# Side-chain recognition between a minibinder and a CRISPR-associated protein

The target is a bacterial CRISPR type III-associated protein domain-containing protein, possibly represented here by a single domain.

Target sequence: MPAYKLQFDLRSAATFGRGDGVAGLVDEEVEHDADGLPFLRGRTLKGLLAEECANILYALGVQQRADQWRQTAYRLFGCPGSTIADTGMLRVSDARLPDALRTAIKMAVRNGELSADEVLESLTAIRRQTSMNEYGAPERGSLRSLRVVLPGTMFEATLEFAAEPDAQTLALLVACILAWRRAGTGRNRGRGRLQARLIDSDGVDITERYFRVFAGEVGQ

Starting binder sequence: MDELERLVEEFGDDFKDVAEALEELARRLKRKGKNSEEYYTAKTAVQILKNKMGFDNKKSVKRFVILLLRALGSGERERFLRLLKEAKKRR

The two are predicted to dock like this:
């Protein structure tokens, strides 16, 4: 089966949070691997696409074509309400920096040329923020430090399908990808803005092609 | 340490010329079309350099640039070296 890629670049700083449960002195840290490389978990990424899918289905309403798209969505992401497993056809890897750059960095860490901390620090910055109360003033005692992945950083994830996707499946997936605009914490504060695209096995951006398929079907 | 590493180290902490050379390389790679991984790699490196130009850990940023250039194919490395030498001559 040919492998597809989901590629995105950050348009604003993003915190792909680790979800730490540490006591009230914990700053927000980004998910990073043992070599200091930030990443977005594939499970989270798939969930974000599924959220966009649900929004698209809601906008389509209850018309007969909406039923076709709903069935396609169930095949792609799995049926709602399953508590045992999500068995949809789409598998999403973790989103990581481009492979050539990752390989070079991992070699440098293994060789002692860089430490994992130096890698993380080079790809990120630390920001400070306070919560605002209902009157728009800073809330006392709410100052936090959080790590952000720098704007302009490129990530890619491998998309795998249990069966060969047809044009309608790719069209729906592309609609979700184009609707997906943010990741990470603090999305309501403008953090985590991104632009995403679907890349085929030949490295060709097929996003526009399959969006036209989606738009043509919906416009009927 | 090869010629590329030596030349990049000669710029010391002045990342402006390095960023300029990477931007020009990225523009050339974009003209090849088809969303090449080399284009996105160069674009990411330029963004890292721009975001780090005021940081105290400039040595790590220089090391990142060197590692990135090792990840490029030899032809793109040679183009980058030429662009960097041109930028140095202007100074």
């Amino acid at each position: 089966m040919p492998a597809y890629k989901l590629q995105f670049d950050l348009r604003s700083a993003a915190t792909f949070g680790r979800g730490d449960g540490v006591a009230g002195l914990v700053d927000e840290e980004v998910e990073h691997d043992a070599d200091g490389l930030p990443f977005l978990r594939g499970r989270t990424l798939k969930g974000l696409l599924a959220e966009e899918c649900a929004n698209i289905l809601y906008a389509l309403g209850v018309q007969q074509r909406a039923d076709q798209w709903r069935q396609t969505a169930y095949r792609l992401f799995g049926c709602p309400g399953s508590t045992i497993a999500d068995t949809g056809m789409l598998r999403v890897s973790d989103a990581r920096l481009p492979d050539a750059l990752r390989t070079a960095i991992k070699m440098a860490v293994r060789n002692g040329e860089l430490s994992a901390d130096e890698v993380l620090e080079s790809l990120t910055a630390i920001r400070r923020q306070t919560s605002m109360n209902e009157y728009g003033a800073p809330e006392r005692g709410s100052l936090r430090s959080l790590r952000v992945v720098l704007p302009g950083t490129m990530f890619e994830a491998t998309l795998e399908f249990a069966a060969e996707p047809d044009a309608q499946t790719l069209a729906l997936l592309v609609a979700c990808i184009l609707a997906w605009r943010r990741a990470g914490t603090g999305r309501n504060r403008g953090r985590g803005r991104l632009q995403a695209r679907l890349i085929d096995s030949d490295g060709v951006d097929i996003t526009e092609r399959y969006f036209r398929v989606f738009a043509g079907e919906v416009g009927q | 340490m090869d010629e590329l590493e030596r030349l990049v180290e000669e710029f010391g902490d002045d990342f402006k010329d390095v960023a300029e050379a990477l931007e020009e390389l990225a523009r050339r790679l974009k003209r090849k079309g088809k969303n090449s991984e080399e284009y996105y790699t160069a674009k990411t490196a330029v963004q890292i350099l721009k975001n780090k130009m005021g940081f105290d850990n400039k040595k790590s940023v220089k090391r990142f640039v060197i590692l990135l250039l090792r990840a490029l194919g030899s032809g793109e490395r040679e183009r980058f070296l030429r662009l960097l030498k041109e930028a140095k001559k202007r100074r």

Every structure and every verdict on binding below comes from computation, not from measurement.

## Candidate 1: R70P

In the binder's fourth helix, R70 forms a salt bridge with target E113. Introducing R70P is predicted to leave binding essentially intact, and the starting design remains the current lead.

Proline makes no stable contact, but the binder shifts and its R63 pairs with E113 instead. That substitute bridge may offset the loss.

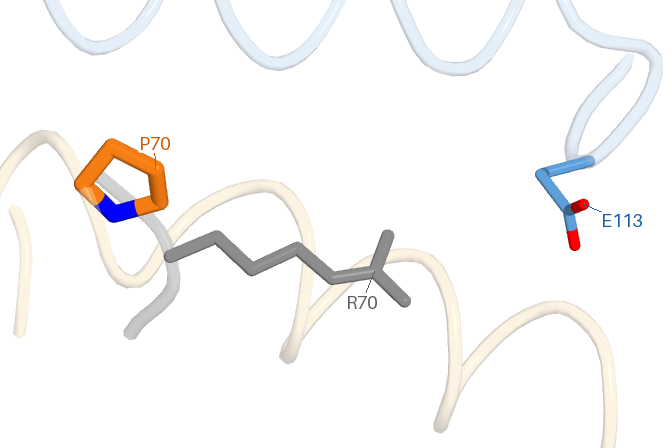
R70P beside target E113, with the old side chain in gray, the new one in orange and target residues in blue. Each close-up shows one of several predicted models, with close polar atoms joined by dashes; the discussion ignores those that don't recur across predictions.

## Candidate 2: F64Y and A71G

Also in the fourth helix, F64 rests against target I105, S122 and L123, and A71 against target A100. F64Y and A71G, when placed in the current lead, shift predicted binding unfavorably and are discarded.

The complex cannot be modelled with confidence. Tyrosine may push a hydroxyl into a largely nonpolar patch, or glycine may loosen the helix, but the effects cannot be separated.

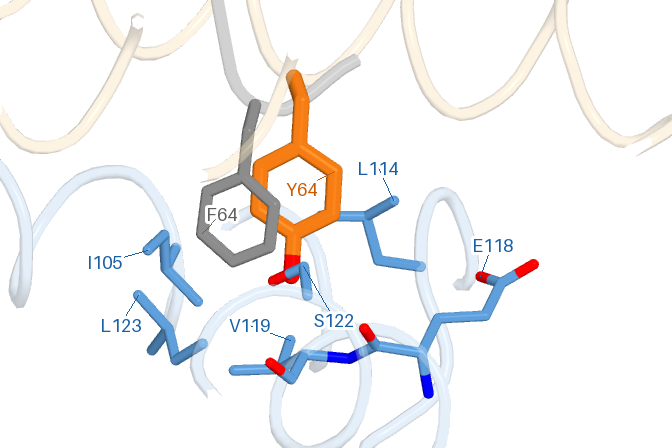
F64Y with target I105, L114, S122 and L123.

## Candidate 3: R63V

The mutation is R63V, at a fourth-helix position that leans on target L114. The binder's modelled hold is neither tighter nor looser, so the lead is unchanged.

Valine keeps the L114 contact. In this pose arginine apparently contributes mainly nonpolar surface, which valine can also supply.

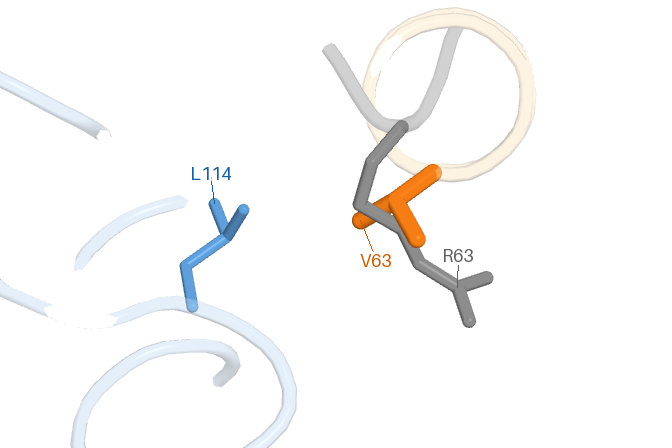
R63V next to target L114.

## Candidate 4: N51D and L68I

In the binder's third helix, N51 touches target L150 and hydrogen-bonds to the backbone of P151. In the fourth, L68 meets target L101. On this prediction, N51D with L68I would make binding little different, and neither is kept.

Aspartate retains L150 but loses the hydrogen bond, while I68 has no lasting contact. The lost interactions seem to matter little in this pose.

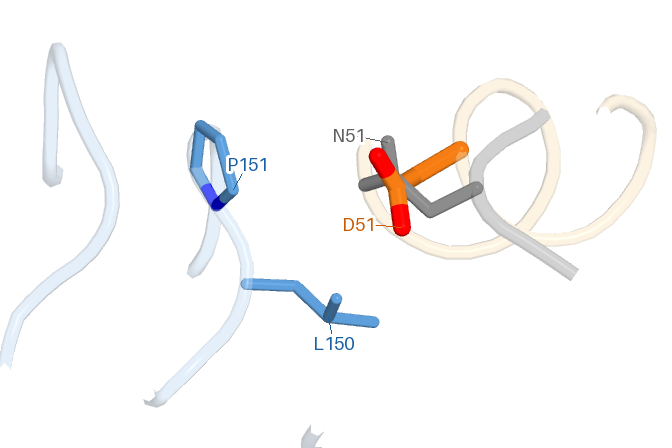
N51D with target L150 and P151.

## Candidate 5: L67I

Binder L67, in the fourth helix, lies against target A108 and L114. Introducing L67I is expected to raise binding, and this candidate becomes the current lead.

Isoleucine keeps those partners and also reaches target A104. The two side chains are isomers, so the gain probably reflects shape: branching nearer the backbone seems to suit the small alanines of the target helix.

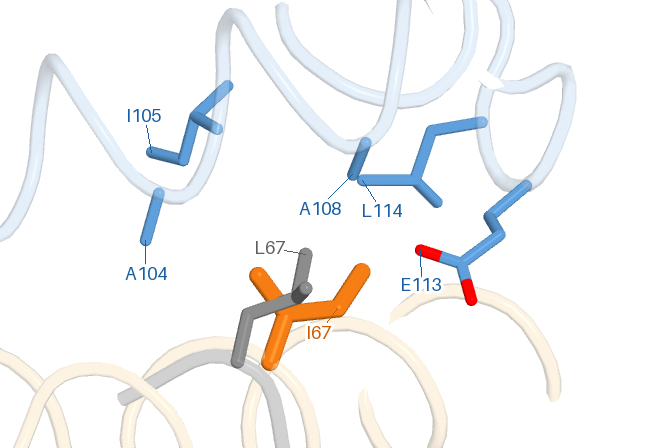
L67I among target A104, I105, A108 and L114.

## Candidate 6: E37N and T44I

In the lead's third helix, E37 touches target P98, hydrogen-bonds to the backbone of D99 and A100, and lies near the like-charged E156. Binder T44 touches target L101. Together, E37N and T44I shift predicted binding very favorably, and both pass into the new lead.

N37 retains only P98, while I44 spans target P98, L101 and T153. Relief of charge repulsion and fuller nonpolar packing are both plausible causes, and neither mutation can be credited alone.

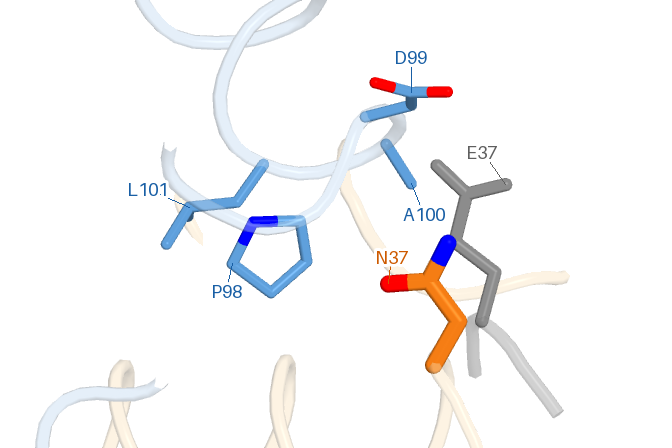
E37N near target P98, D99, A100 and L101.

## Candidate 7: I44L

The mutation is I44L, replacing the binder side chain nestled among target P98, L101 and T153. The modelled hold is much looser, and isoleucine stays.

Leucine keeps T153 but trades P98 and L101 for target L123. Binder N35, in a loop, also loses target R197. Nonpolar character alone seems insufficient here, since moving the branch point redirects the packing.

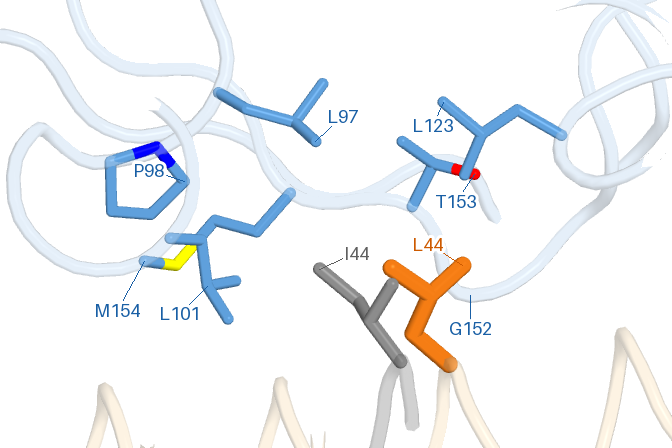
I44L with target P98, L101, L123 and T153.

## Candidate 8: N37Q and R63H

Binder N37 rests on target P98. In the current lead, R63 hydrogen-bonds to the backbone of target E113 and forms a salt bridge with E118. On this prediction, N37Q with R63H would make binding far weaker, so both are dropped.

No reliable pose emerges. Histidine, shorter and mostly uncharged, is unlikely to reproduce arginine's interactions, although the longer amide at 37 may share responsibility.

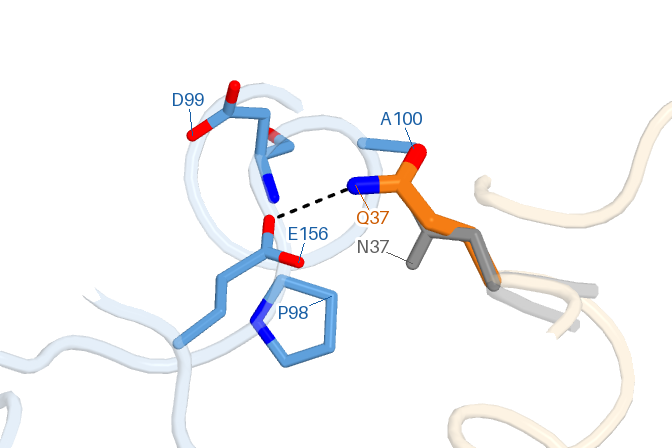
N37Q near target P98, D99, A100 and E156.

## Candidate 9: Y40W and L83H

In the binder's third helix, Y40 lies against target D9 and M154 and hydrogen-bonds to D9. L83, in the fifth helix, has no regular target partner. Introducing Y40W and L83H is predicted to lower binding sharply, and the lead stands.

W40 covers the same residues without the hydrogen bond, and H83 does not engage the target. Binder N35 loses target R197, and I44 loses target T153. These changes do not reveal which mutation is responsible.

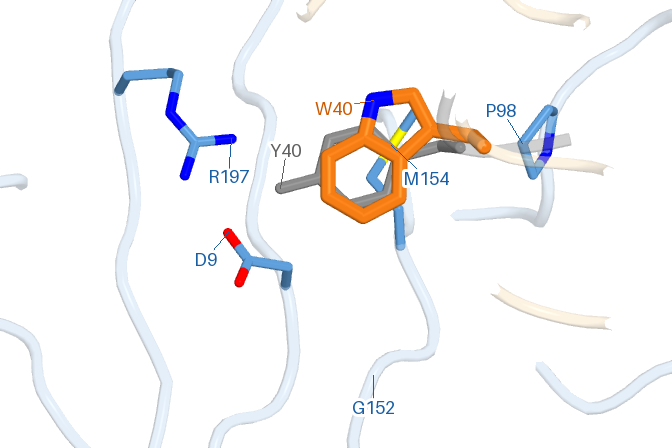
Y40W with target D9, M154 and R197.

## Candidate 10: R63I

Binder R63 links the backbone of target E113 with the carboxylate of E118. R63I, when placed in the current lead, shifts computed binding very unfavorably and is not kept.

The pose becomes uncertain. Isoleucine offers neither a charge nor a side-chain hydrogen bond. Valine was probably tolerated in the starting design because arginine had not yet formed these interactions.

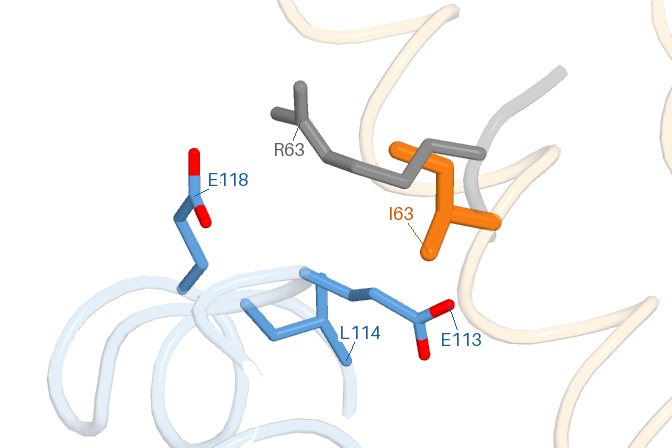
R63I with target E113, L114 and E118.

## Candidate 11: N51Q

The mutation is N51Q. In the current lead, N51 touches target L150 and hydrogen-bonds to the backbone of E121, S122 and T124. The predicted hold is much looser, so asparagine remains.

Glutamine keeps L150 but bonds to the backbone of target P151 instead, and binder N35 and Y40 lose target R197 and D9, respectively. The extra methylene probably carries the amide beyond a backbone site that N51 did not occupy when aspartate was tried.

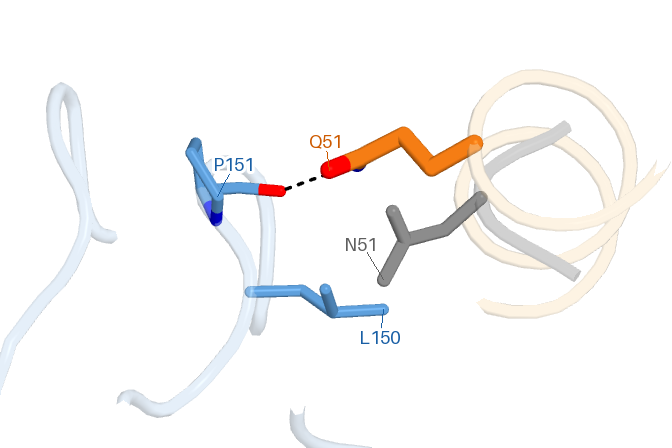
N51Q near target L150 and P151, with the old binder superimposed on the new pose.

## Candidate 12: Q47T

In the binder's third helix, Q47 touches target L150 and hydrogen-bonds to T153. On this prediction, Q47T would make binding far weaker, and it is set aside.

Threonine retains L150 but appears too short to bond with T153. The binder again loses its contacts with target R197 and D9, with Y40 bonding to target Q7 instead.

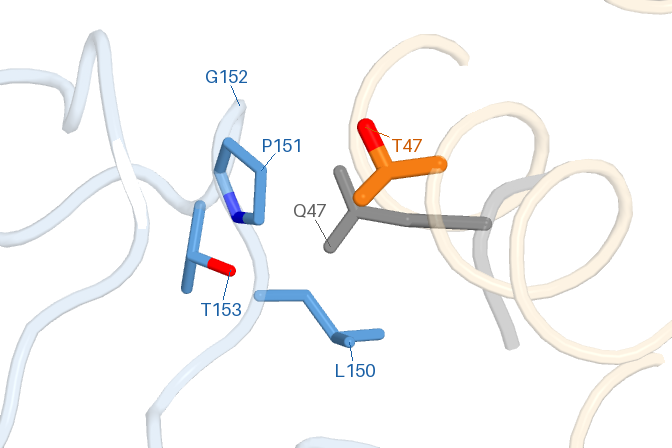
Q47T with target L150, G152 and T153.

## Candidate 13: K43H and I48Y

Along the binder's third helix, K43 touches target G152, and I48 meets target S122 and L123. Introducing K43H and I48Y is expected to lower binding, and neither is carried forward.

H43 gains a hydrogen bond to the G152 backbone and a contact with target M154, but Y48 loses L123. Contacts with target R197 and D9 also disappear. Tyrosine may be too bulky here, though its effect is not isolated.

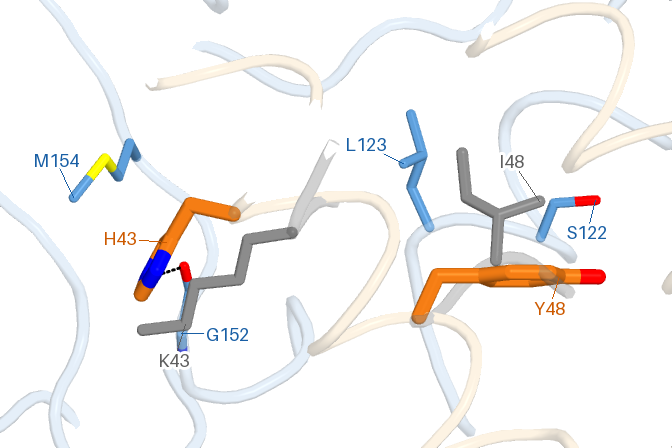
I48Y and K43H with target S122, L123, G152 and M154.

## Candidate 14: R63A

R63A truncates the binder arginine that engages target E113 and E118. Placed in the current lead, it moves predicted binding steeply downward, and R63 is retained.

Alanine only grazes target L114. Binder S60 picks up a hydrogen bond to E118, but the target R197 and D9 contacts are lost. A neutral hydrogen bond seems a poor substitute for arginine's charge and reach.

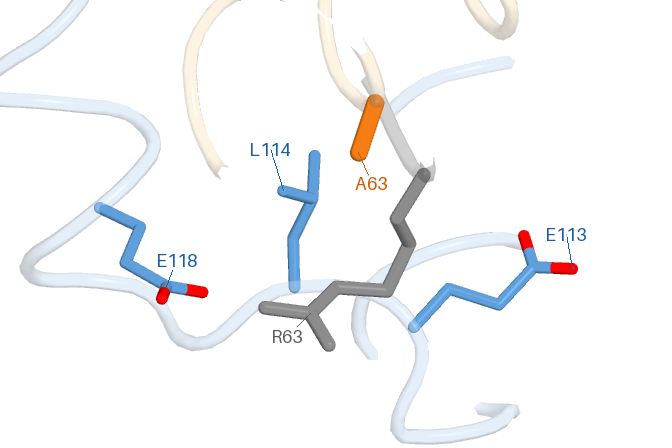
R63A with target E113, L114 and E118.

## Candidate 15: Y40W

The mutation is Y40W alone, replacing the binder tyrosine that covers target D9 and M154 and hydrogen-bonds to D9. The modelled hold is tighter, and this candidate takes the lead.

Tryptophan keeps the packing and hydrogen-bonds to target Q7, while binder N35 gains a hydrogen bond to target D205. The broader ring probably suits this strand surface. The comparison implicates L83H in candidate 9's decline, perhaps through the binder's own fold, since position 83 makes no steady target contact.

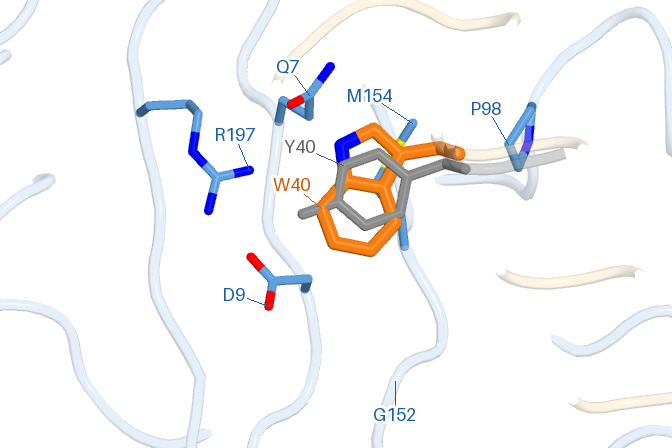
Y40W with target Q7, D9, M154 and R197.

## What the target favors

Candidate 15 is the best design overall. It carries E37N, Y40W, T44I and L67I, and is predicted to bind far better than the starting design, with a confidently modelled interface.

Final binder sequence: MDELERLVEEFGDDFKDVAEALEELARRLKRKGKNSNEYWTAKIAVQILKNKMGFDNKKSVKRFVIILLRALGSGERERFLRLLKEAKKRR

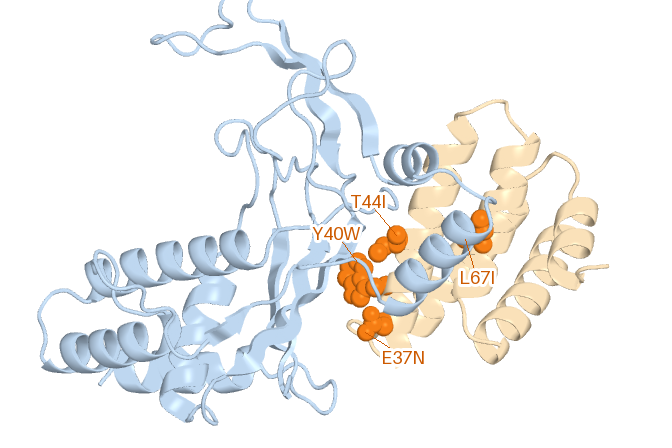
The final complex, with the target in pale blue, the binder in pale orange and side chains that differ from the start as orange spheres.

The predictions favor closely fitted nonpolar side chains on the binder's third and fourth helices. Isoleucine outperforms leucine both at 44, against target P98 and L101, and at 67, against target A104, I105, A108 and L114. Tryptophan at 40 suits target Q7, D9 and M154. Binder I48 and F64 add further packing, and their tyrosine replacements fare worse, though only in paired mutations.

Polar positions call for the right reach: glutamine at 47 for target T153, asparagine at 51 for the target backbone at E121, S122 and T124, and arginine at 63 for target E113 and E118. A neutral residue at 37 may help near the acidic target E156. The predictions argue against shortening 47, lengthening 51, placing histidine at 83, or removing R63 once its salt bridge has formed.